# Fitting a nanobody to a phage tail protein

The starting design is a 121-residue nanobody that sits against strands and loops of a phage tail protein from Gammaproteobacteria, using all three of its binding loops (CDRs) and part of its framework.

Target sequence: MPATSQPSRDSILSDPDALSCTIYRAHETDPDGEELDMGDARVIITGQFEPPQEWDAKARADYFDGMPEEAFFTAVFASEAGSDSKGFFTVEADDYAAVTELDGSIAMFYVCERLDDGSYVMLREEDDEE

Starting nanobody: QVQLVESGGGLVQAGGSLRLSCTASGYTSGFYRMAWYRQAPGKERELVAAITRFGRTDYADSVKGRFTISRDNTKNTVSLQMDSLKPEDTAVYYCNAAAFDWSTIRTINFWGQGTQVTVSS

A model of the two together, with the target as the first chain:
């Protein structure tokens, strides 16, 4: 998935492949504090994350740190609120994205990092069972 | 279920070092945040250091440059290296781990029982 530029906010918001999501941010200092509902966004999941070819085995192991490589995805986001409005936000590392899939189910992604090109790496979460 | 087991506390002279360790079990997807908090007698519990799943750290101002938090996601272990210890670092240190329950969209926090750190002058 090489890209020299990422789509604009307007392009993402109008893209028929974009999915609706809500972005949550953990309370930074109070472990009993409620998560912050940052607001609604559109997300395009552009593919599975492909580690750079120059990474050796140690670099890959350090990055994935025991998590399955196939659970990592690349994405672009656009806040639904306009850039000049009070509701505007930018997705940050460590946010969660609750993505509504086409069948209406919710998929949870952990936002790992923002890449230099403005896209994001996300880890798809799985349920814990009791 | 989920258990947090702390180790590494003890008595040390000022200027010395200790390394705390905490291992967590019970979640297959791991914890998005692990942290150390401390509480001295008569004081409120305070954050000492936190580390996210991808290694981003946050430190209390009072420990910056002296303490280092690290984690091993494959073992769900968080460690706190405490260097240049001062008497005011004396406290019970608590391991904390946070998971996000996607089915309810809520954070769940887990706590250890605490380990005493005493720094003599």

Numbering runs sequentially along each chain and follows no antibody scheme. The binder's CDR2 lies among the target's Phe72, Asp94, Tyr110 and Glu125, while CDR3 reaches target Tyr24, Glu35 and Tyr96. CDR1 touches target Tyr96 and Asp128, and the framework rests against target Pro31.

Every structure and effect described here comes from a computer prediction, with nothing measured in the lab. Each mutant is built on the baseline, the best design so far, and its edits carry forward only if it improves on that baseline.

## 1. p.Arg53Asp and p.Phe100Leu

In CDR2, Arg53 forms a salt bridge with target Glu125 and lies against Tyr110 and Leu123. In CDR3, Phe100 touches target Glu35, Tyr96 and Met108. Adding these two edits should make binding much weaker.

The model finds no reliable placement for the mutant. Aspartate plausibly turns attraction to Glu125 into repulsion, and leucine lacks the broad face of a ring, but either edit could be responsible.

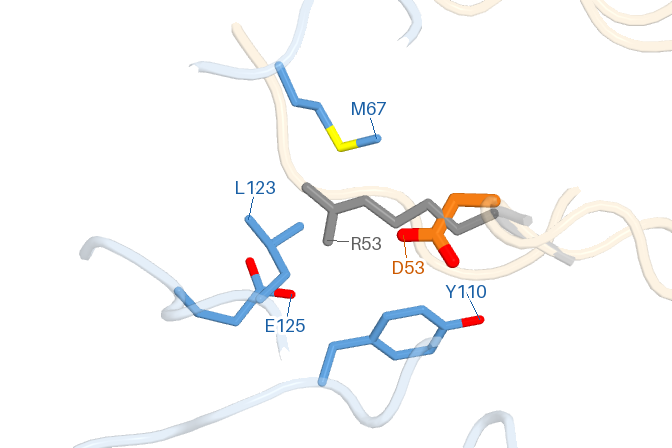
The p.Arg53Asp edit laid onto the baseline pose, with the old side chain gray, the new one orange, and target Met67, Tyr110, Leu123 and Glu125 blue. The close-ups each come from a single predicted structure, whose polar contacts are dashed; the discussion ignores those that don't recur across predictions.

## 2. p.Tyr27Lys and p.Tyr32His

Both tyrosines belong to CDR1, where Tyr27 touches target Asp128 and Tyr32 meets target Ala26 and Tyr96. The predicted interaction between the target and this mutant is essentially unaffected.

Lys27 only grazes Asp128, His32 brushes target Tyr110, and binder Ser29 loses its hydrogen bond to Asp128. The original contacts seem to contribute little. Neither edit is kept.

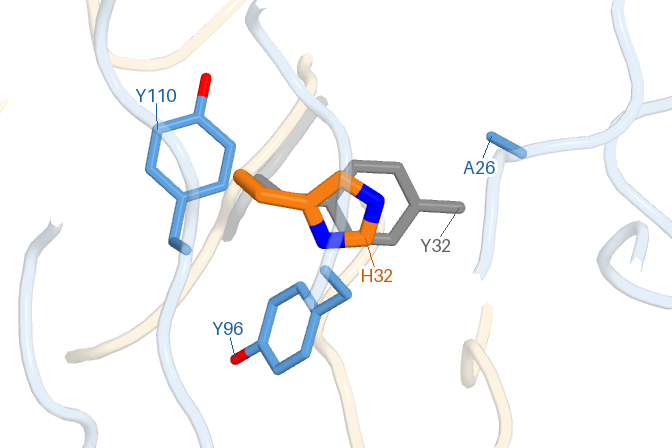
The p.Tyr32His edit beside target Ala26, Tyr96 and Tyr110.

## 3. p.Asn109Tyr

Consider a tyrosine in place of CDR3's Asn109, which rests on target Pro31 and hydrogen-bonds to its backbone. Relative to the baseline, predicted affinity is lowered.

No dependable pose emerges. A long phenol side chain may be unable to make that backbone bond without pushing the target loop away.

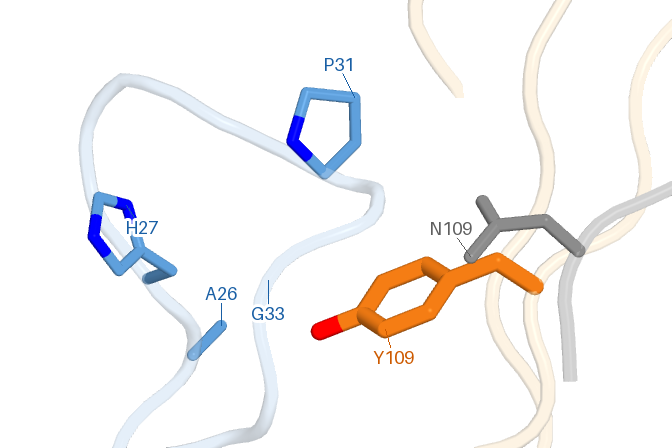
The p.Asn109Tyr edit near target Ala26, His27, Pro31 and Gly33.

## 4. p.Phe54Tyr and p.Thr107Gly

CDR2's Phe54 nestles among target Tyr63, Met67, Phe72, Tyr110 and Cys112. CDR3's Thr107 hydrogen-bonds to target Glu35 through both backbone and side chain. From what the model says, this pair likely diminishes binding sharply.

The mutant's position is uncertain. Burying a new hydroxyl in a greasy pocket could be costly, and so could trading threonine's hydroxyl for a floppy glycine. The two effects cannot be separated here.

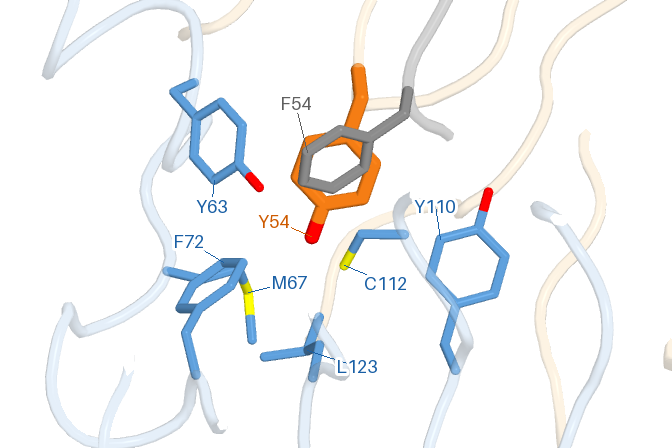
The p.Phe54Tyr edit among target Tyr63, Met67, Phe72, Tyr110 and Cys112.

## 5. p.Tyr32Asp

This edit changes only CDR1's Tyr32, the ring against target Ala26 and Tyr96. According to the structural model, it increases binding, and the mutant becomes the baseline.

Binder Asp32 hydrogen-bonds to Tyr96 and touches both that ring and target Tyr110. The framework gains contacts with target Thr29 through Tyr37 and Leu47, and binder Trp102 reaches target Ala97. These gains apparently outweigh the nearby negative charge of target Glu125 and the loss of contacts with target Asp128 and, from binder Phe100, Met108.

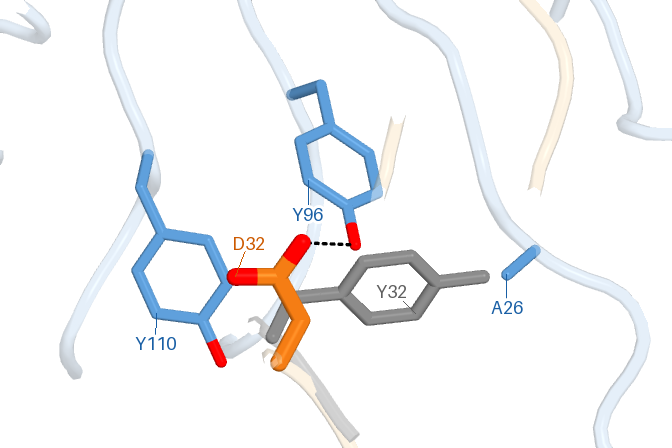
The p.Tyr32Asp edit beside target Ala26, Tyr96 and Tyr110.

## 6. p.Thr52Glu and p.Ile105Tyr

CDR2's Thr52 hydrogen-bonds to target Asp94, and CDR3's Ile105 leans on target Tyr24. With these edits, the nanobody is expected to bind more loosely.

Tyr105 still meets Tyr24, but Glu52 replaces the hydrogen bond with a negative charge beside Asp94, and the framework lets go of target Thr29. Repulsion is the likeliest explanation, though the tyrosine may contribute.

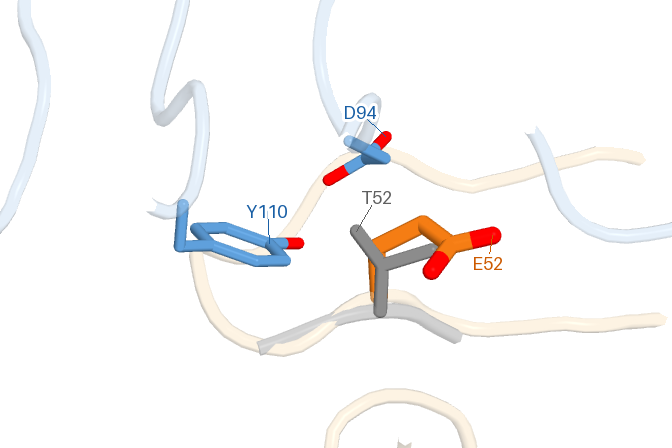
The p.Thr52Glu edit with target Asp94 and Tyr110.

## 7. p.Thr52Asn and p.Asn96Phe

Binder Thr52, the partner of target Asp94, now changes along with CDR3's Asn96, which just skims target Pro31. Adding both edits should make binding far weaker.

Locally, things look reasonable: Asn52 hydrogen-bonds to Asp94 and the backbone of target Cys112, and Phe96 settles on Pro31. Yet the whole binder shifts, and its Arg33, Tyr37 and Leu47 lose their contacts with target Glu28 and Thr29. Added bulk at either site may lever it off that loop.

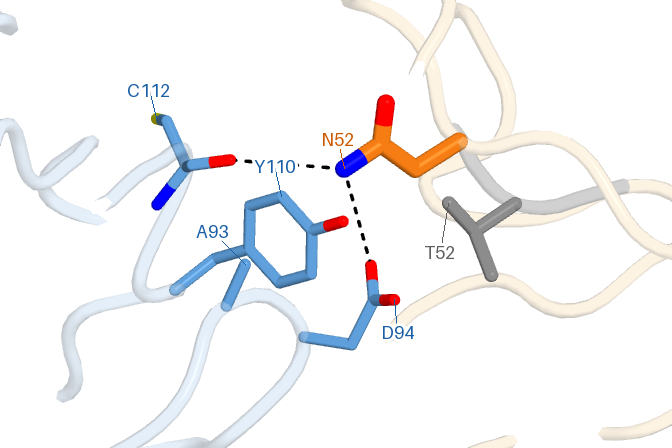
The p.Thr52Asn edit with target Ala93, Asp94, Tyr110 and Cys112.

## 8. p.Ala99Val and p.Asn109His

Consider two CDR3 edits, one at Ala99, which has no lasting target contact, and one at Asn109, which bonds to the backbone of target Pro31. Predicted affinity is raised, and both join the baseline.

His109 keeps the hydrogen bond and the packing against Pro31, perhaps because its compact ring fits where tyrosine's may not. Val99 makes no regular contact, while framework Arg45 gains a salt bridge to the target's Asp32. That bridge may explain the gain, but neither edit can claim it alone.

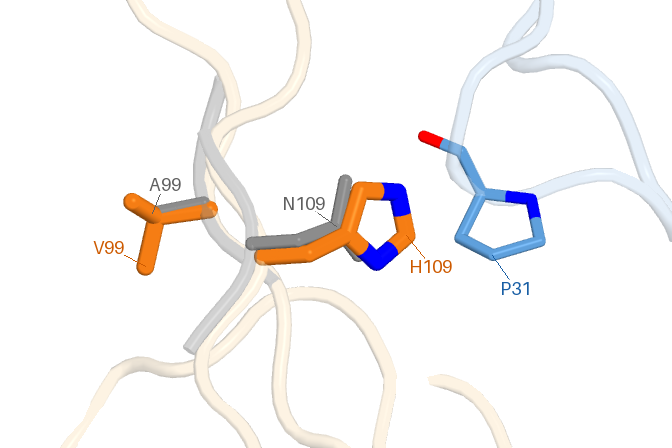
The p.Asn109His and p.Ala99Val edits with target Pro31.

## 9. p.Thr28Ser

Thr28 sits in CDR1 without consistently touching the target. From what the model says, trimming it to serine likely has no real effect on binding.

Ser28 is equally uninvolved. Binder Arg45 loses its salt bridge at no evident cost, which cautions against crediting that bridge for the previous gain. The baseline stands.

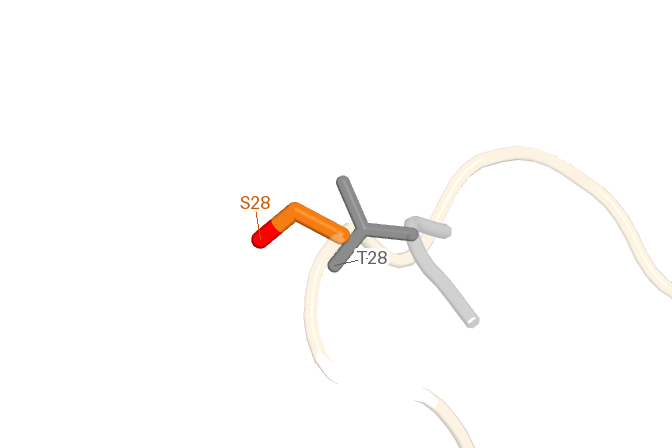
The p.Thr28Ser edit, with no target residue near enough to draw.

## 10. p.Arg53Trp and p.Phe100Tyr

Binder Arg53 pairs with target Glu125 and touches Tyr110, while binder Phe100 now lies against target Tyr24, Glu35 and Tyr96. According to the structural model, these edits greatly decrease binding.

There is no trustworthy pose to inspect. As in the first mutant, both positions change and the positive charge facing Glu125 disappears. That is a plausible shared cause, although position 100 may also be particular about shape.

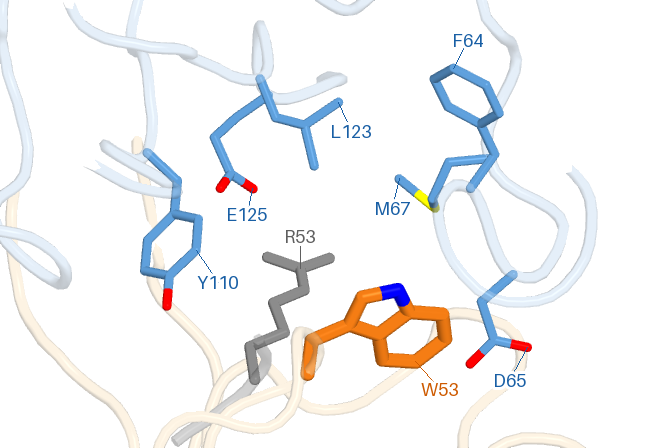
The p.Arg53Trp edit near target Met67, Tyr110, Leu123 and Glu125.

## 11. p.Arg56Leu and p.Trp102Phe

CDR2's Arg56 forms a salt bridge with target Asp94, and CDR3's Trp102 spreads over target Tyr96, Ala97, Ala98 and Met108. This mutant is predicted to hold the target much more loosely.

The model cannot place it with confidence. Leucine cannot form a salt bridge and phenylalanine covers less surface than tryptophan, so both edits may hurt.

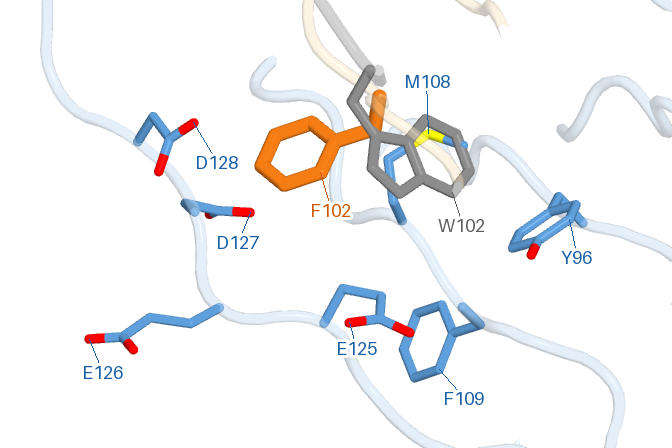
The p.Trp102Phe edit near target Tyr96, Met108, Phe109 and Asp127.

## 12. p.Gly30Val and p.Asp58Asn

CDR1's Gly30 has no stable target contact, and CDR2's Asp58 sits close to another acid, target Glu28. Adding these edits should make binding tighter, so both carry forward.

Val30 lightly brushes target Asp65, and Asn58 only just reaches target Glu28 and Thr29. With so little new contact, relief of charge repulsion is a reasonable inference, though valine could also help by stiffening its loop.

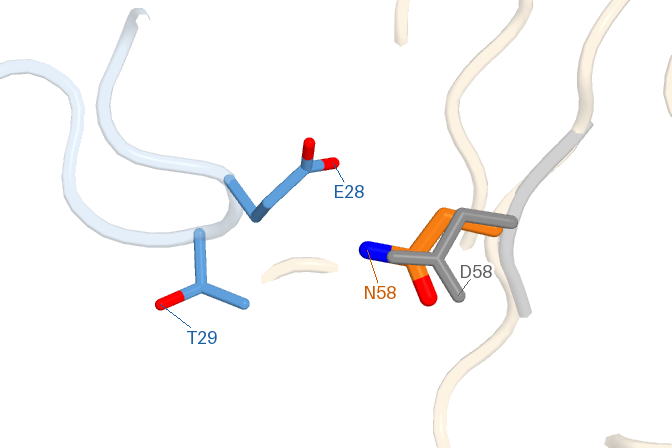
The p.Asp58Asn edit beside target Glu28 and Thr29.

## 13. p.Phe100Ile and p.His109Asp

In CDR3, Phe100 touches target Tyr24, Glu35 and Tyr96, and His109 bonds to the backbone of target Pro31. The modelled interaction between the target and this mutant suffers badly.

No clear binding arrangement appears. A charged aspartate cannot donate a hydrogen bond and would face an acidic loop, while isoleucine may fit poorly between the tyrosines. Either could account for the loss.

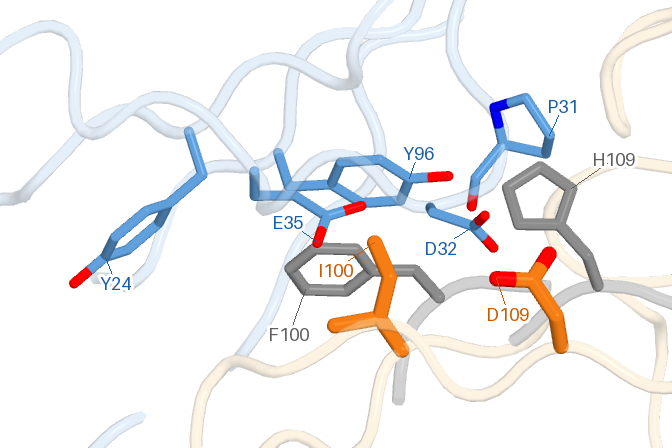
The p.Phe100Ile and p.His109Asp edits with target Tyr24, Pro31, Asp32, Glu35 and Tyr96.

## 14. p.Ile105Leu

Consider leucine in place of CDR3's Ile105, which rests against target Tyr24. Relative to the baseline, computed affinity is neither noticeably raised nor lowered.

Leu105 makes the same contact, suggesting that either hydrophobic shape will do. Isoleucine stays.

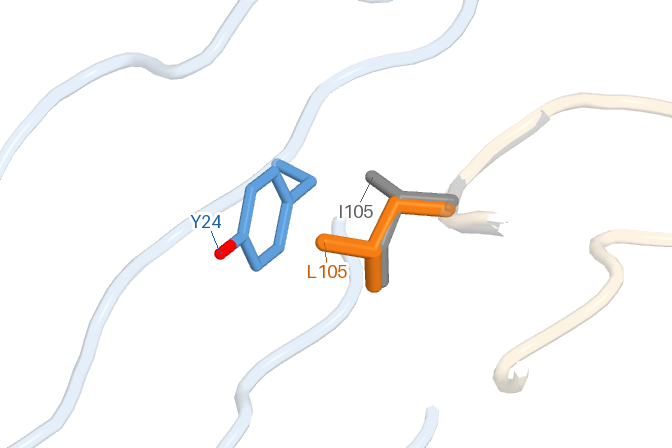
The p.Ile105Leu edit beside target Tyr24.

## 15. p.Phe54Ile and p.Ile105Leu

The same edit beside target Tyr24 now accompanies a change to binder Phe54, which touches target Phe72, Tyr110 and Cys112. From what the model says, the pair likely diminishes binding severely.

Leu105 still meets Tyr24, but Ile54 reaches only Cys112. Other contacts go too, including binder Thr52's hydrogen bond to target Asp94. Because the leucine alone is neutral, the loss points to p.Phe54Ile, whose side chain is probably too short to reach the pocket's aromatic walls.

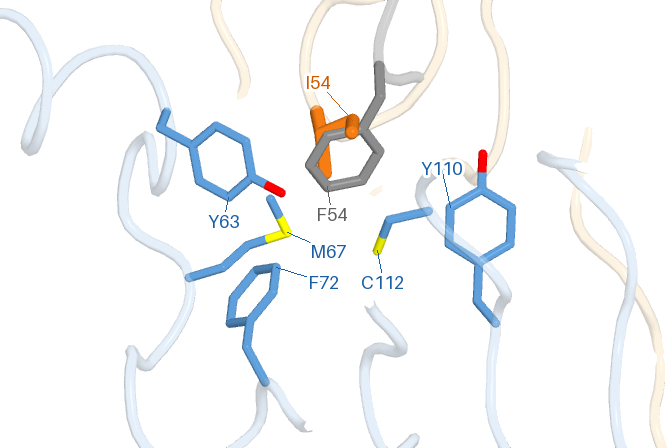
The p.Phe54Ile edit among target Tyr63, Met67, Phe72, Tyr110 and Cys112.

## 16. p.Asp32Phe and p.Thr52Leu

Binder Asp32 and Thr52 hydrogen-bond to target Tyr96 and Asp94, respectively. According to the structural model, making both hydrophobic decreases binding steeply.

Phe32 lies against target Tyr96 and Tyr110, and Leu52 against target Ala93 and Asp94, but both hydrogen bonds vanish. The framework also loses target Thr29, and binder Arg53 slips off Tyr110. Packing seems a poor substitute for polar contact at one or both sites.

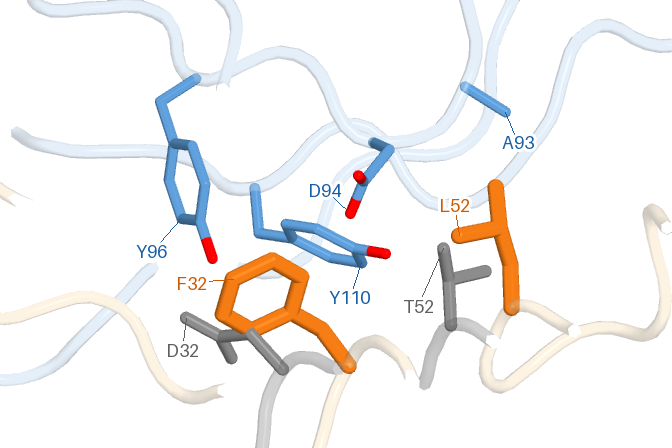
The p.Asp32Phe and p.Thr52Leu edits with target Ala93, Asp94, Tyr96 and Tyr110.

## 17. p.Arg56Tyr

In the current baseline, CDR2's Arg56 forms salt bridges with target Glu28 and Asp94. With tyrosine there, the nanobody is expected to bind far more loosely.

The model settles on no convincing pose. This lone edit shows that the position matters, and together with the earlier leucine mutant it suggests that these acids need a positive partner.

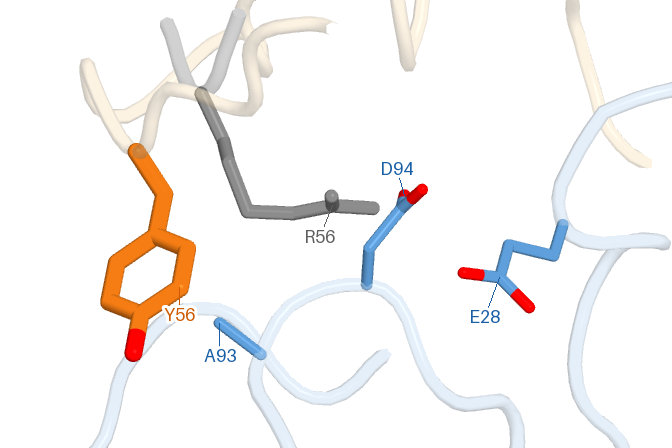
The p.Arg56Tyr edit near target Glu28, Ala93 and Asp94.

## The resulting design

The best design is mutant 12, which carries p.Gly30Val, p.Tyr32Asp, p.Asp58Asn, p.Ala99Val and p.Asn109His. Its interface is modelled with confidence, and its predicted binding is far better than the starting design's.

Final sequence: QVQLVESGGGLVQAGGSLRLSCTASGYTSVFDRMAWYRQAPGKERELVAAITRFGRTNYADSVKGRFTISRDNTKNTVSLQMDSLKPEDTAVYYCNAAVFDWSTIRTIHFWGQGTQVTVSS

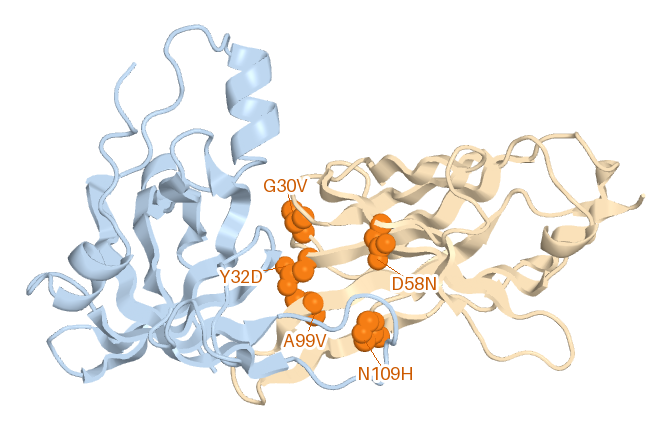
The whole final complex, with the target pale blue, the binder pale orange and side chains that differ from the start as orange spheres.

## What this target wants

The predictions favor a binder that answers the target's acids with positive charge and its aromatic patches with rings. The clearest cases are binder Arg56, facing target Glu28 and Asp94, and binder Phe54, against target Phe72, Tyr110 and Cys112. The binder's Arg53, Phe100, Trp102 and Thr107 also look worth keeping, though that evidence comes only from paired edits.

Around this core, the predictions favor compact hydrogen-bonding side chains: aspartate at 32 for target Tyr96, threonine at 52 for target Asp94, and histidine or asparagine at 109 for the backbone of target Pro31. Binder positions 27, 28 and 105 appear more forgiving.

They argue against acids at binder positions 52, 53, 58 and 109, although each is tested only alongside another edit. It also looks best to avoid tyrosine at 109, the loss of either CDR2 arginine at 53 or 56, and bulk that draws the framework away from the target loop around Thr29.